Researcher: The target is an HPt (histidine-containing phosphotransfer) domain-containing protein from Bacillota.

Target sequence: MSALLTDLRGRGCDIDSAMTRFLNNEEFYAKLYKKFVADPAFEGLGEALDTQDADLAFRHAHTLKGLTANMGLTPLYDLVVKIVEPLREGNCKPELKKIYDELMEQMKVYRILAARDGE

Starting minibinder sequence: SEVERIRASFRRNVAIAWRLFFVFVAKKAHGEAEKEEAREVEAEIKGVIDEGKRNLDEEVAEVLENS

Backbone model:
Amino acid sequence: MSALLTDLRGRGCDIDSAMTRFLNNEEFYAKLYKKFVADPAFEGLGEALDTQDADLAFRHAHTLKGLTANMGLTPLYDLVVKIVEPLREGNCKPELKKIYDELMEQMKVYRILAARDGE
Amino acid sequence: SEVERIRASFRRNVAIAWRLFFVFVAKKAHGEAEKEEAREVEAEIKGVIDEGKRNLDEEVAEVLENS
Repeated sequence: MSALLTDLRGRGCDIDSAMTRFLNNEEFYAKLYKKFVADPAFEGLGEALDTQDADLAFRHAHTLKGLTANMGLTPLYDLVVKIVEPLREGNCKPELKKIYDELMEQMKVYRILAARDGE
Repeated sequence: SEVERIRASFRRNVAIAWRLFFVFVAKKAHGEAEKEEAREVEAEIKGVIDEGKRNLDEEVAEVLENS
């Protein structure tokens, strides 16, 4: 098992379930993981929250919900769901920006893991 | 049957893998460079699926031999 998958499992990610969706191919998972951490929806969500565009923010957050669920990234998924649900109702409250800031703080680690994989 | 269950599971996972490709790669490919990368990832996924088909055929053969 790759260092990436081991590190993710140690952070509480449901890697065993995710791997079945990736045809039990660790290199396929790692390739898409690297695209995931670079997804423009992360920045798009922040910008949409800053401009209080609830519809655009919802679309970005919903993208991240799907990505984190498919990748088995449970700690990130749990944060994203807290952002998605108010936005589904059109509520673009300032409190969502605090949750977004926590999400992006955690993403610093996930991006480091992506950068170290394959070195 | 066991064979039918194994085949159905593989087909489901192949469908999910293509959905992941669409969501992560194809949907976002707007310029020529991104479209070229998408074609490379698509080719890799096809290779992963082909390997999976060979592994599936071996698993099915083993089930039939042991039944």

Modeller: Every structure and every effect on binding described here comes from computation, not experiment.

Researcher: The first trial makes binder changes A17E, L20Y and F24M in helix 1. A17 touches target L23 and F28; L20 meets target R21, F22 and N70; F24 lies against target L32, F36, L67 and M71. What happens to binding?

Modeller: It is predicted to go down, and the variant has no reliable placement on the target. Charge or extra bulk may suit this largely nonpolar surface poorly, but the trial cannot separate the changes.

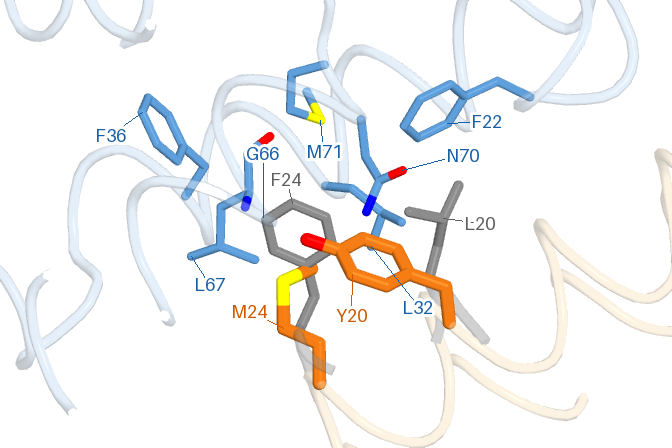
F24M and L20Y overlaid on the earlier pose, with old side chains gray, new ones orange and target residues, including F22, L32 and L67, blue. In every panel, a dashed line is a polar contact in that particular model; the text follows the consensus of the predictions, so the two can differ.

Researcher: Binder K28, in helix 1, forms a salt bridge with target D39. Does K28G leave binding unchanged?

Modeller: Yes, predicted binding is about the same. Glycine makes no lasting contact, so the bridge seems to contribute little. The start remains the working design.

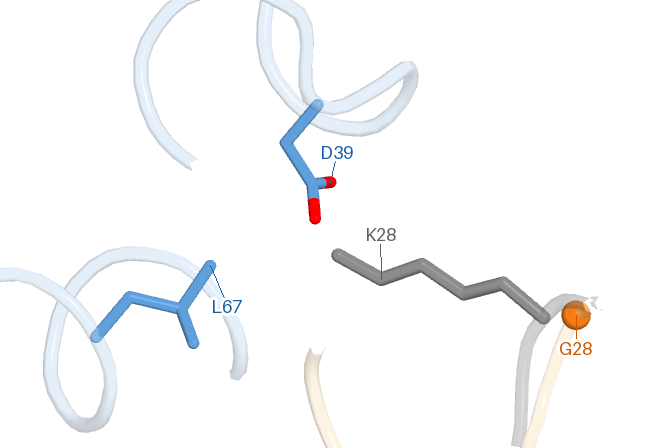
K28G with target D39 and L67.

Researcher: F24I, V25D and K28L replace the binder's F24 ring, its V25 contact with target K35, and that bridge. Does the combination gain affinity?

Modeller: No, modelled affinity falls, and the binding position is uncertain. Isoleucine branches near the backbone and aspartate is a poor helix former, so either could disturb the fit.

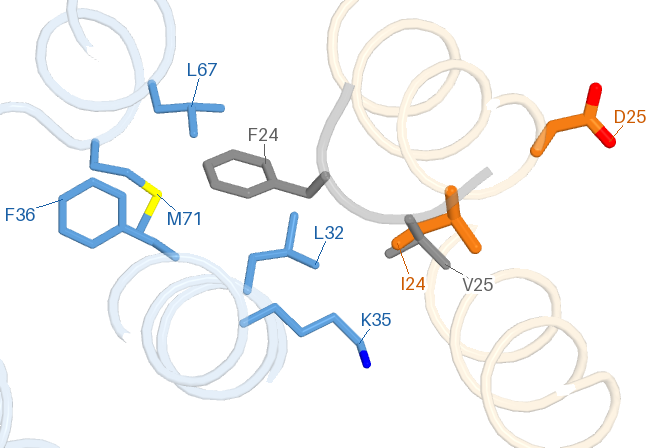
F24I and V25D overlaid on the earlier pose, with target L32, K35, F36 and L67.

Researcher: Binder I49, in helix 2, only grazes target L23. What happens with I49Y?

Modeller: Predicted binding goes down. No dependable pose emerges, and so faint an original contact doesn't explain the loss.

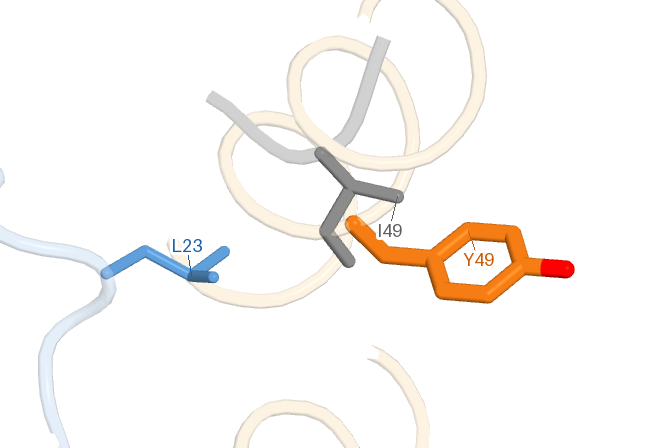
I49Y with target L23.

Researcher: Binder V41, also in helix 2, rests against target K31. Does V41Q leave binding unchanged?

Modeller: No, it is expected to weaken. The new contacts are unresolved, but lysine has a long hydrocarbon stem, which may favor a nonpolar neighbor over glutamine's amide.

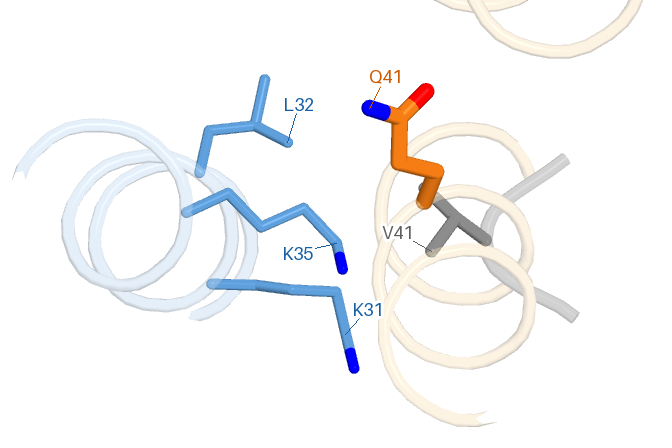
V41Q overlaid on the earlier pose, with target K31, L32 and K35.

Researcher: In helix 2, binder E37 pairs with target K35, and binder E44 both lies against and pairs with target K31. Do E37Q and E44K, together with F24S at the nonpolar patch, improve affinity?

Modeller: No, computed affinity drops, with no trustworthy pose. Serine offers little nonpolar surface, glutamine loses a charge, and lysine could repel target K31. Any of these might contribute.

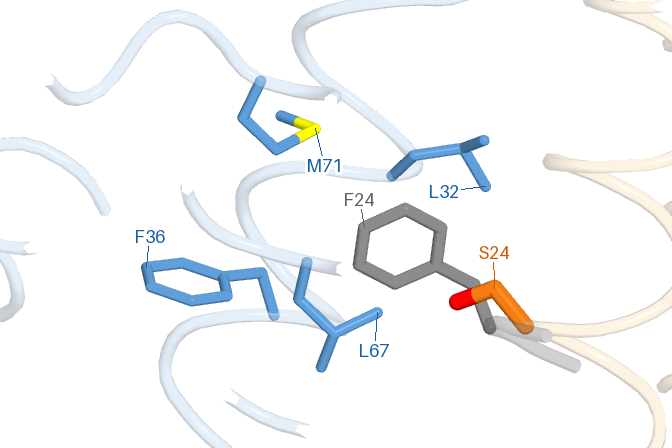
F24S overlaid on the earlier pose, with target L32, F36, L67 and M71.

Researcher: What happens with L20Y alone, replacing the binder leucine against target R21, F22 and N70?

Modeller: Binding is predicted to fall, so this change is unfavorable even without its earlier companions. Its placement is uncertain, but tyrosine's rigid ring may be too bulky here.

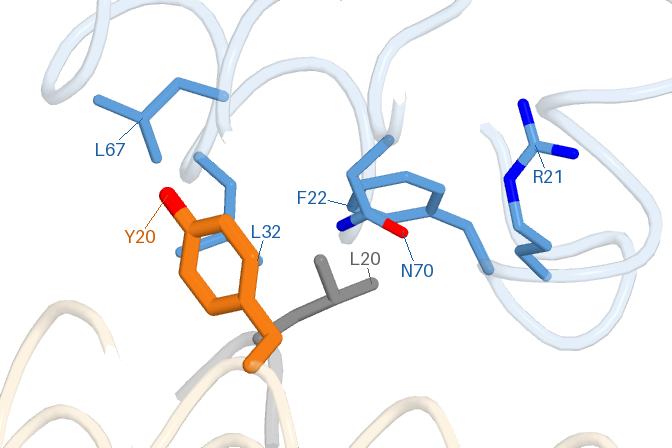
L20Y with target R21, F22 and N70.

Researcher: Does E37R, at the binder's salt bridge to target K35, leave binding unchanged?

Modeller: No, modelled binding goes down. There is no firm pose to inspect, but replacing an attractive charge pair with two positive groups is a plausible cause.

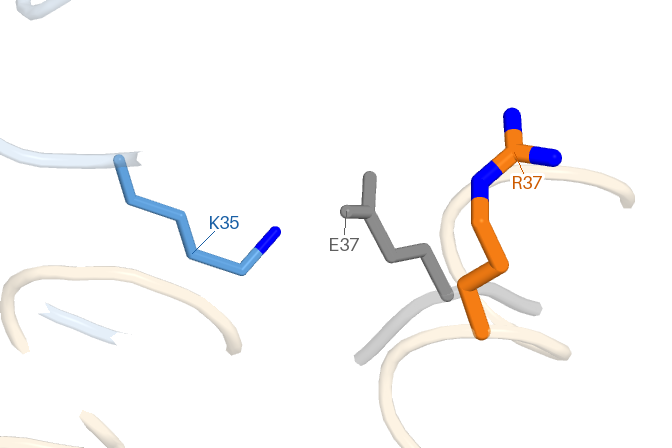
E37R with target K35.

Researcher: Binder V14, in helix 1, just brushes target L23. Is V14I a gain-of-affinity substitution?

Modeller: No, predicted affinity is roughly unchanged, though the pose is uncertain. An extra carbon at so marginal a contact probably matters little.

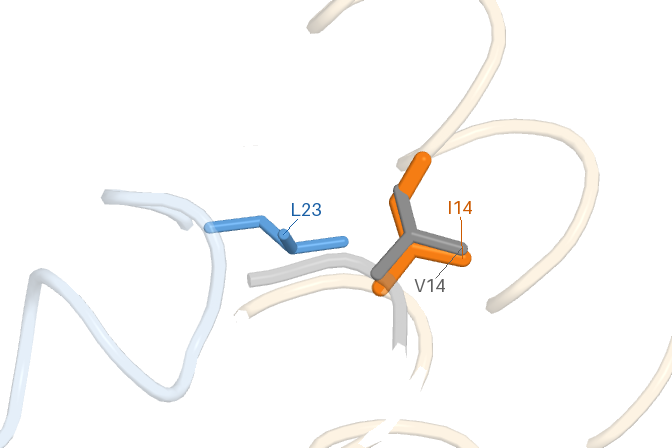
V14I with target L23.

Researcher: Binder N13, in helix 1, skims target T20, R21 and L23, while E51, in helix 2, skims target N25. What happens when N13I and E51Y join E44I, which replaces the partner of target K31?

Modeller: Binding is expected to decline, and no clear arrangement emerges. Isoleucine cannot keep the salt bridge, although the other changes could also be responsible.

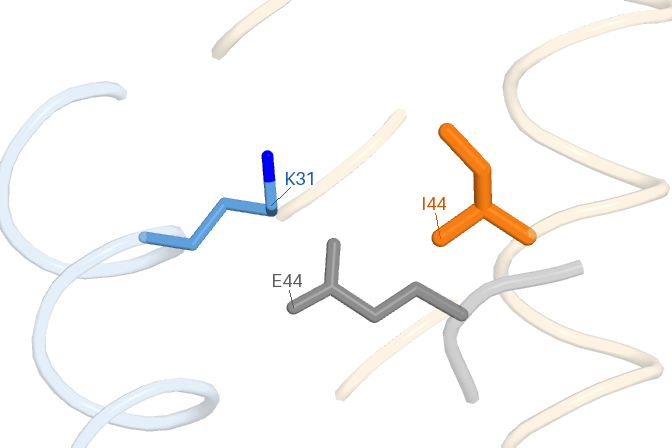
E44I overlaid on the earlier pose, with target K31.

Researcher: Binder I45, in helix 2, sits against target F28, while binder N13 and I49 make only glancing contacts. Do N13Q, I45F and I49Y leave binding unchanged?

Modeller: No, computed binding weakens, again without a reliable pose. I49Y is unfavorable alone, so this says little about the other two. The start is still the working design.

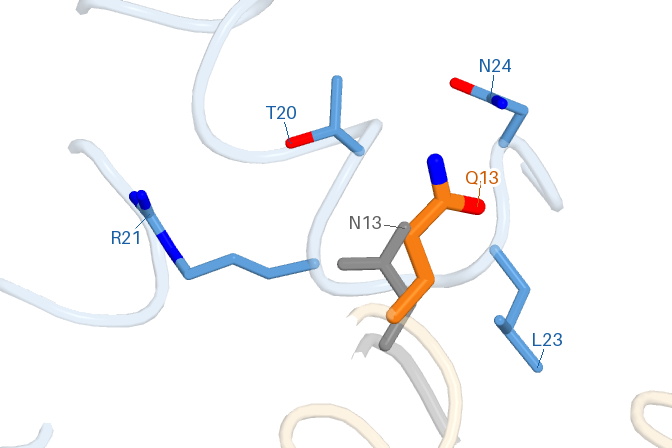
N13Q with target T20, R21, L23 and N24.

Researcher: Is F24L, replacing the binder ring against target L32, F36, L67 and M71, a gain-of-affinity substitution?

Modeller: Yes, predicted affinity improves greatly, and this becomes the working design. Leucine keeps target L32, F36 and L67, and trades M71 for K35. Elsewhere, binder F10 reaches target L23, and binder N13 meets target R21 and hydrogen-bonds to the backbone of target T20. Binder A17 loses target L23, and binder L20 loses target R21. Leucine's smaller size and particular shape may let the whole helix settle better.

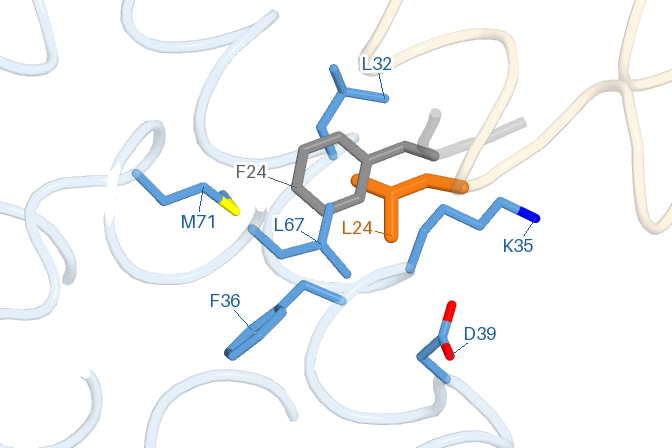
F24L with target L32, K35, F36, L67 and M71.

Researcher: Binder I6 and S9, in helix 1, have no persistent target contacts, and V41 leans on target K31. What happens with I6L, S9Q and V41I?

Modeller: Modelled binding goes up, and all three are carried forward. Binder L6 and Q9 still lack stable contacts, while I41 keeps target K31. Isoleucine may cover the lysine's stem better, or the other changes may favor the helix; the trial doesn't distinguish these.

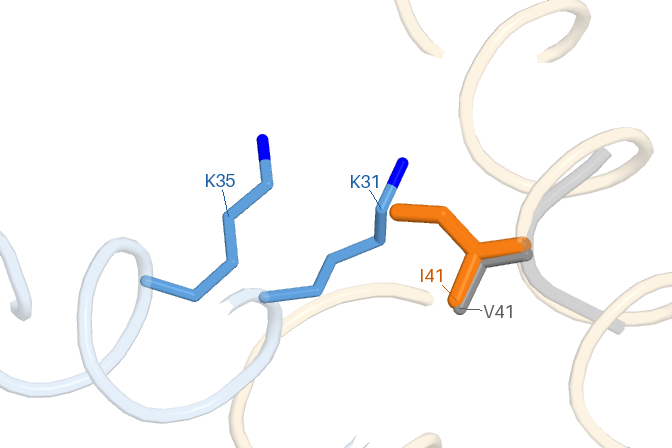
V41I with target K31 and K35.

Researcher: Along helix 1, binder L20 now touches target F22 and N70, V23 touches target L67, and K28 meets target D39 and P40. Do L20K, V23L and K28L leave binding unchanged?

Modeller: No, predicted binding falls sharply, with no credible pose. Burying lysine's charge beside target F22 could be costly, as could crowding target L67, but neither is tested alone.

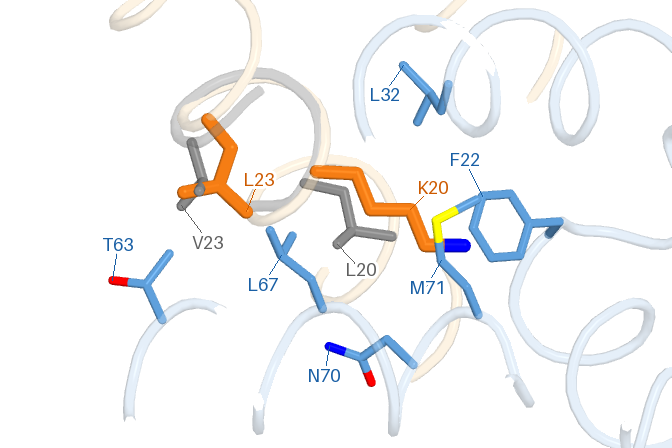
L20K and V23L overlaid on the earlier pose, with target F22, L67 and N70.

Researcher: Binder A17 currently contacts target F28. Is A17L a gain-of-affinity substitution?

Modeller: Yes, computed affinity improves, and the change joins the working design. Leucine nestles against target F22 and L23, probably filling space that alanine leaves empty. Binder I41 and E44 also gain contact with target F28, while binder V25 loses target K35.

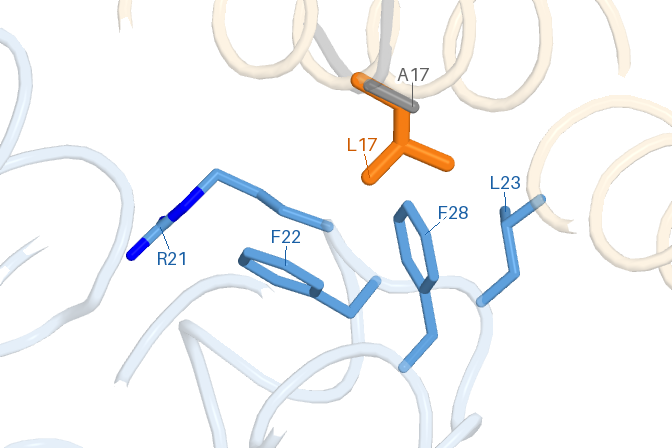
A17L with target R21, F22, L23 and F28.

Researcher: Binder L24 now meets target L32, K35, F36, D39 and L67, and V48, in helix 2, meets target L23, N25 and F28. What happens with L24V and V48M, plus L17F beside target F22 and L23?

Modeller: Binding is predicted to drop steeply, so none is kept. Binder F17 adds target F28, but V24 retains only target K35 and L67, and M48 loses target L23. Binder E44 no longer lies along target K31, although binder L20 and V25 pick up target L32 and K35, respectively. Valine may be too short for its patch, but the blame could be shared.

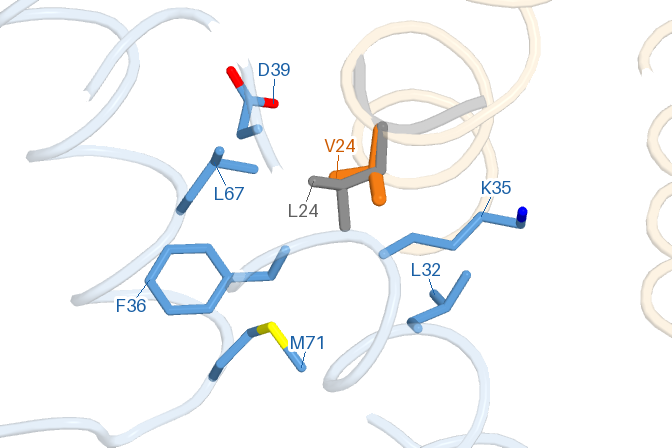
L24V with target L32, K35, F36, D39 and L67.

Researcher: Binder Q9 lightly brushes target T20. Does reverting it with Q9S leave binding unchanged?

Modeller: Yes, modelled binding stays about level, and the working design keeps Q9. Serine holds no regular contact. This suggests the earlier gain owes more to I6L, V41I or both.

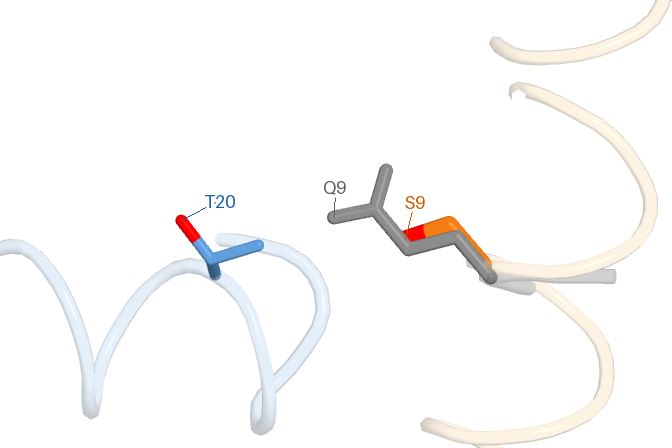
Q9S with target T20.

Researcher: Binder K28 bridges to target D39 and rests on target P40. Is K28Y a gain-of-affinity substitution?

Modeller: No, expected affinity is about the same, so lysine stays. Tyrosine hydrogen-bonds to target D39 and lies against both D39 and P40, while binder I41 loses target K31. With glycine also tolerated earlier, this position appears permissive.

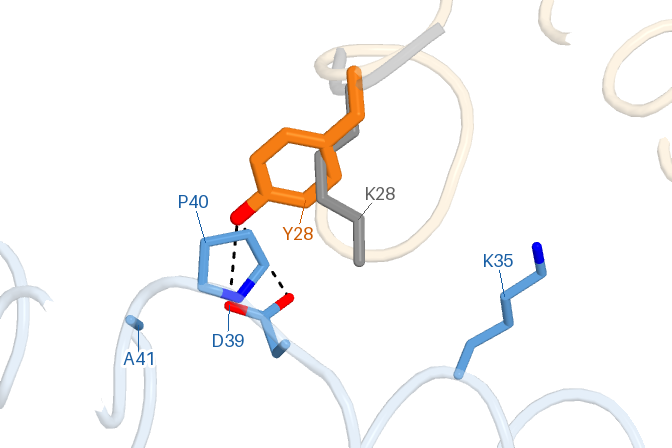
K28Y with target K35, D39, P40 and A41.

Researcher: Which design ranks best overall?

Modeller: The one carrying I6L, S9Q, A17L, F24L and V41I. It is predicted to bind far better than the start, with a confidently modelled interface.

Its sequence is: SEVERLRAQFRRNVAILWRLFFVLVAKKAHGEAEKEEAREIEAEIKGVIDEGKRNLDEEVAEVLENS

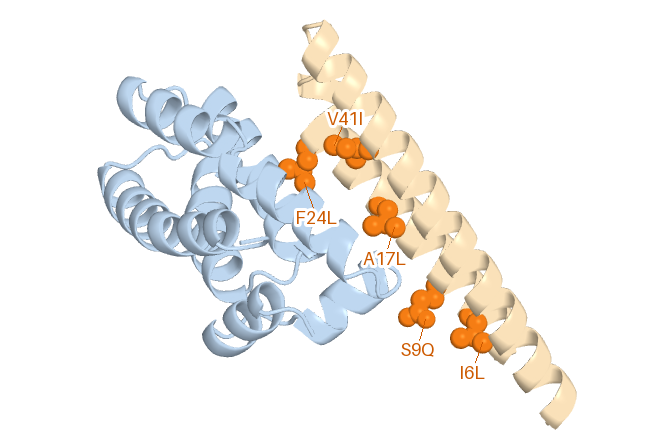
The whole final complex, with the target pale blue, the binder pale orange and side chains that differ from the start as orange spheres.

Researcher: What does this target want from a binder?

Modeller: The predictions favor a row of leucines on helix 1: L17 against target F22 and L23, L20 against target F22 and N70, and L24 against target L32, F36 and L67. Fit seems to matter more than bulk, since leucine outranks alanine at 17, tyrosine at 20 and phenylalanine at 24. Binder F10, I16 and V23 extend this nonpolar face, and N13 adds a hydrogen bond to the target backbone.

On helix 2, they favor branched nonpolar residues, I41, I45 and V48, around target F28, with acidic E37 and E44 facing target K35 and K31. The evidence at binder positions 44, 45 and 48 comes only from contacts and combined changes. Binder positions 9, 14 and 28 tolerate the single changes tried.

The predictions argue against tyrosine at binder position 20 or 49, glutamine at 41 and arginine at 37. Less directly, they discourage charges in the leucine row and a short side chain at 24.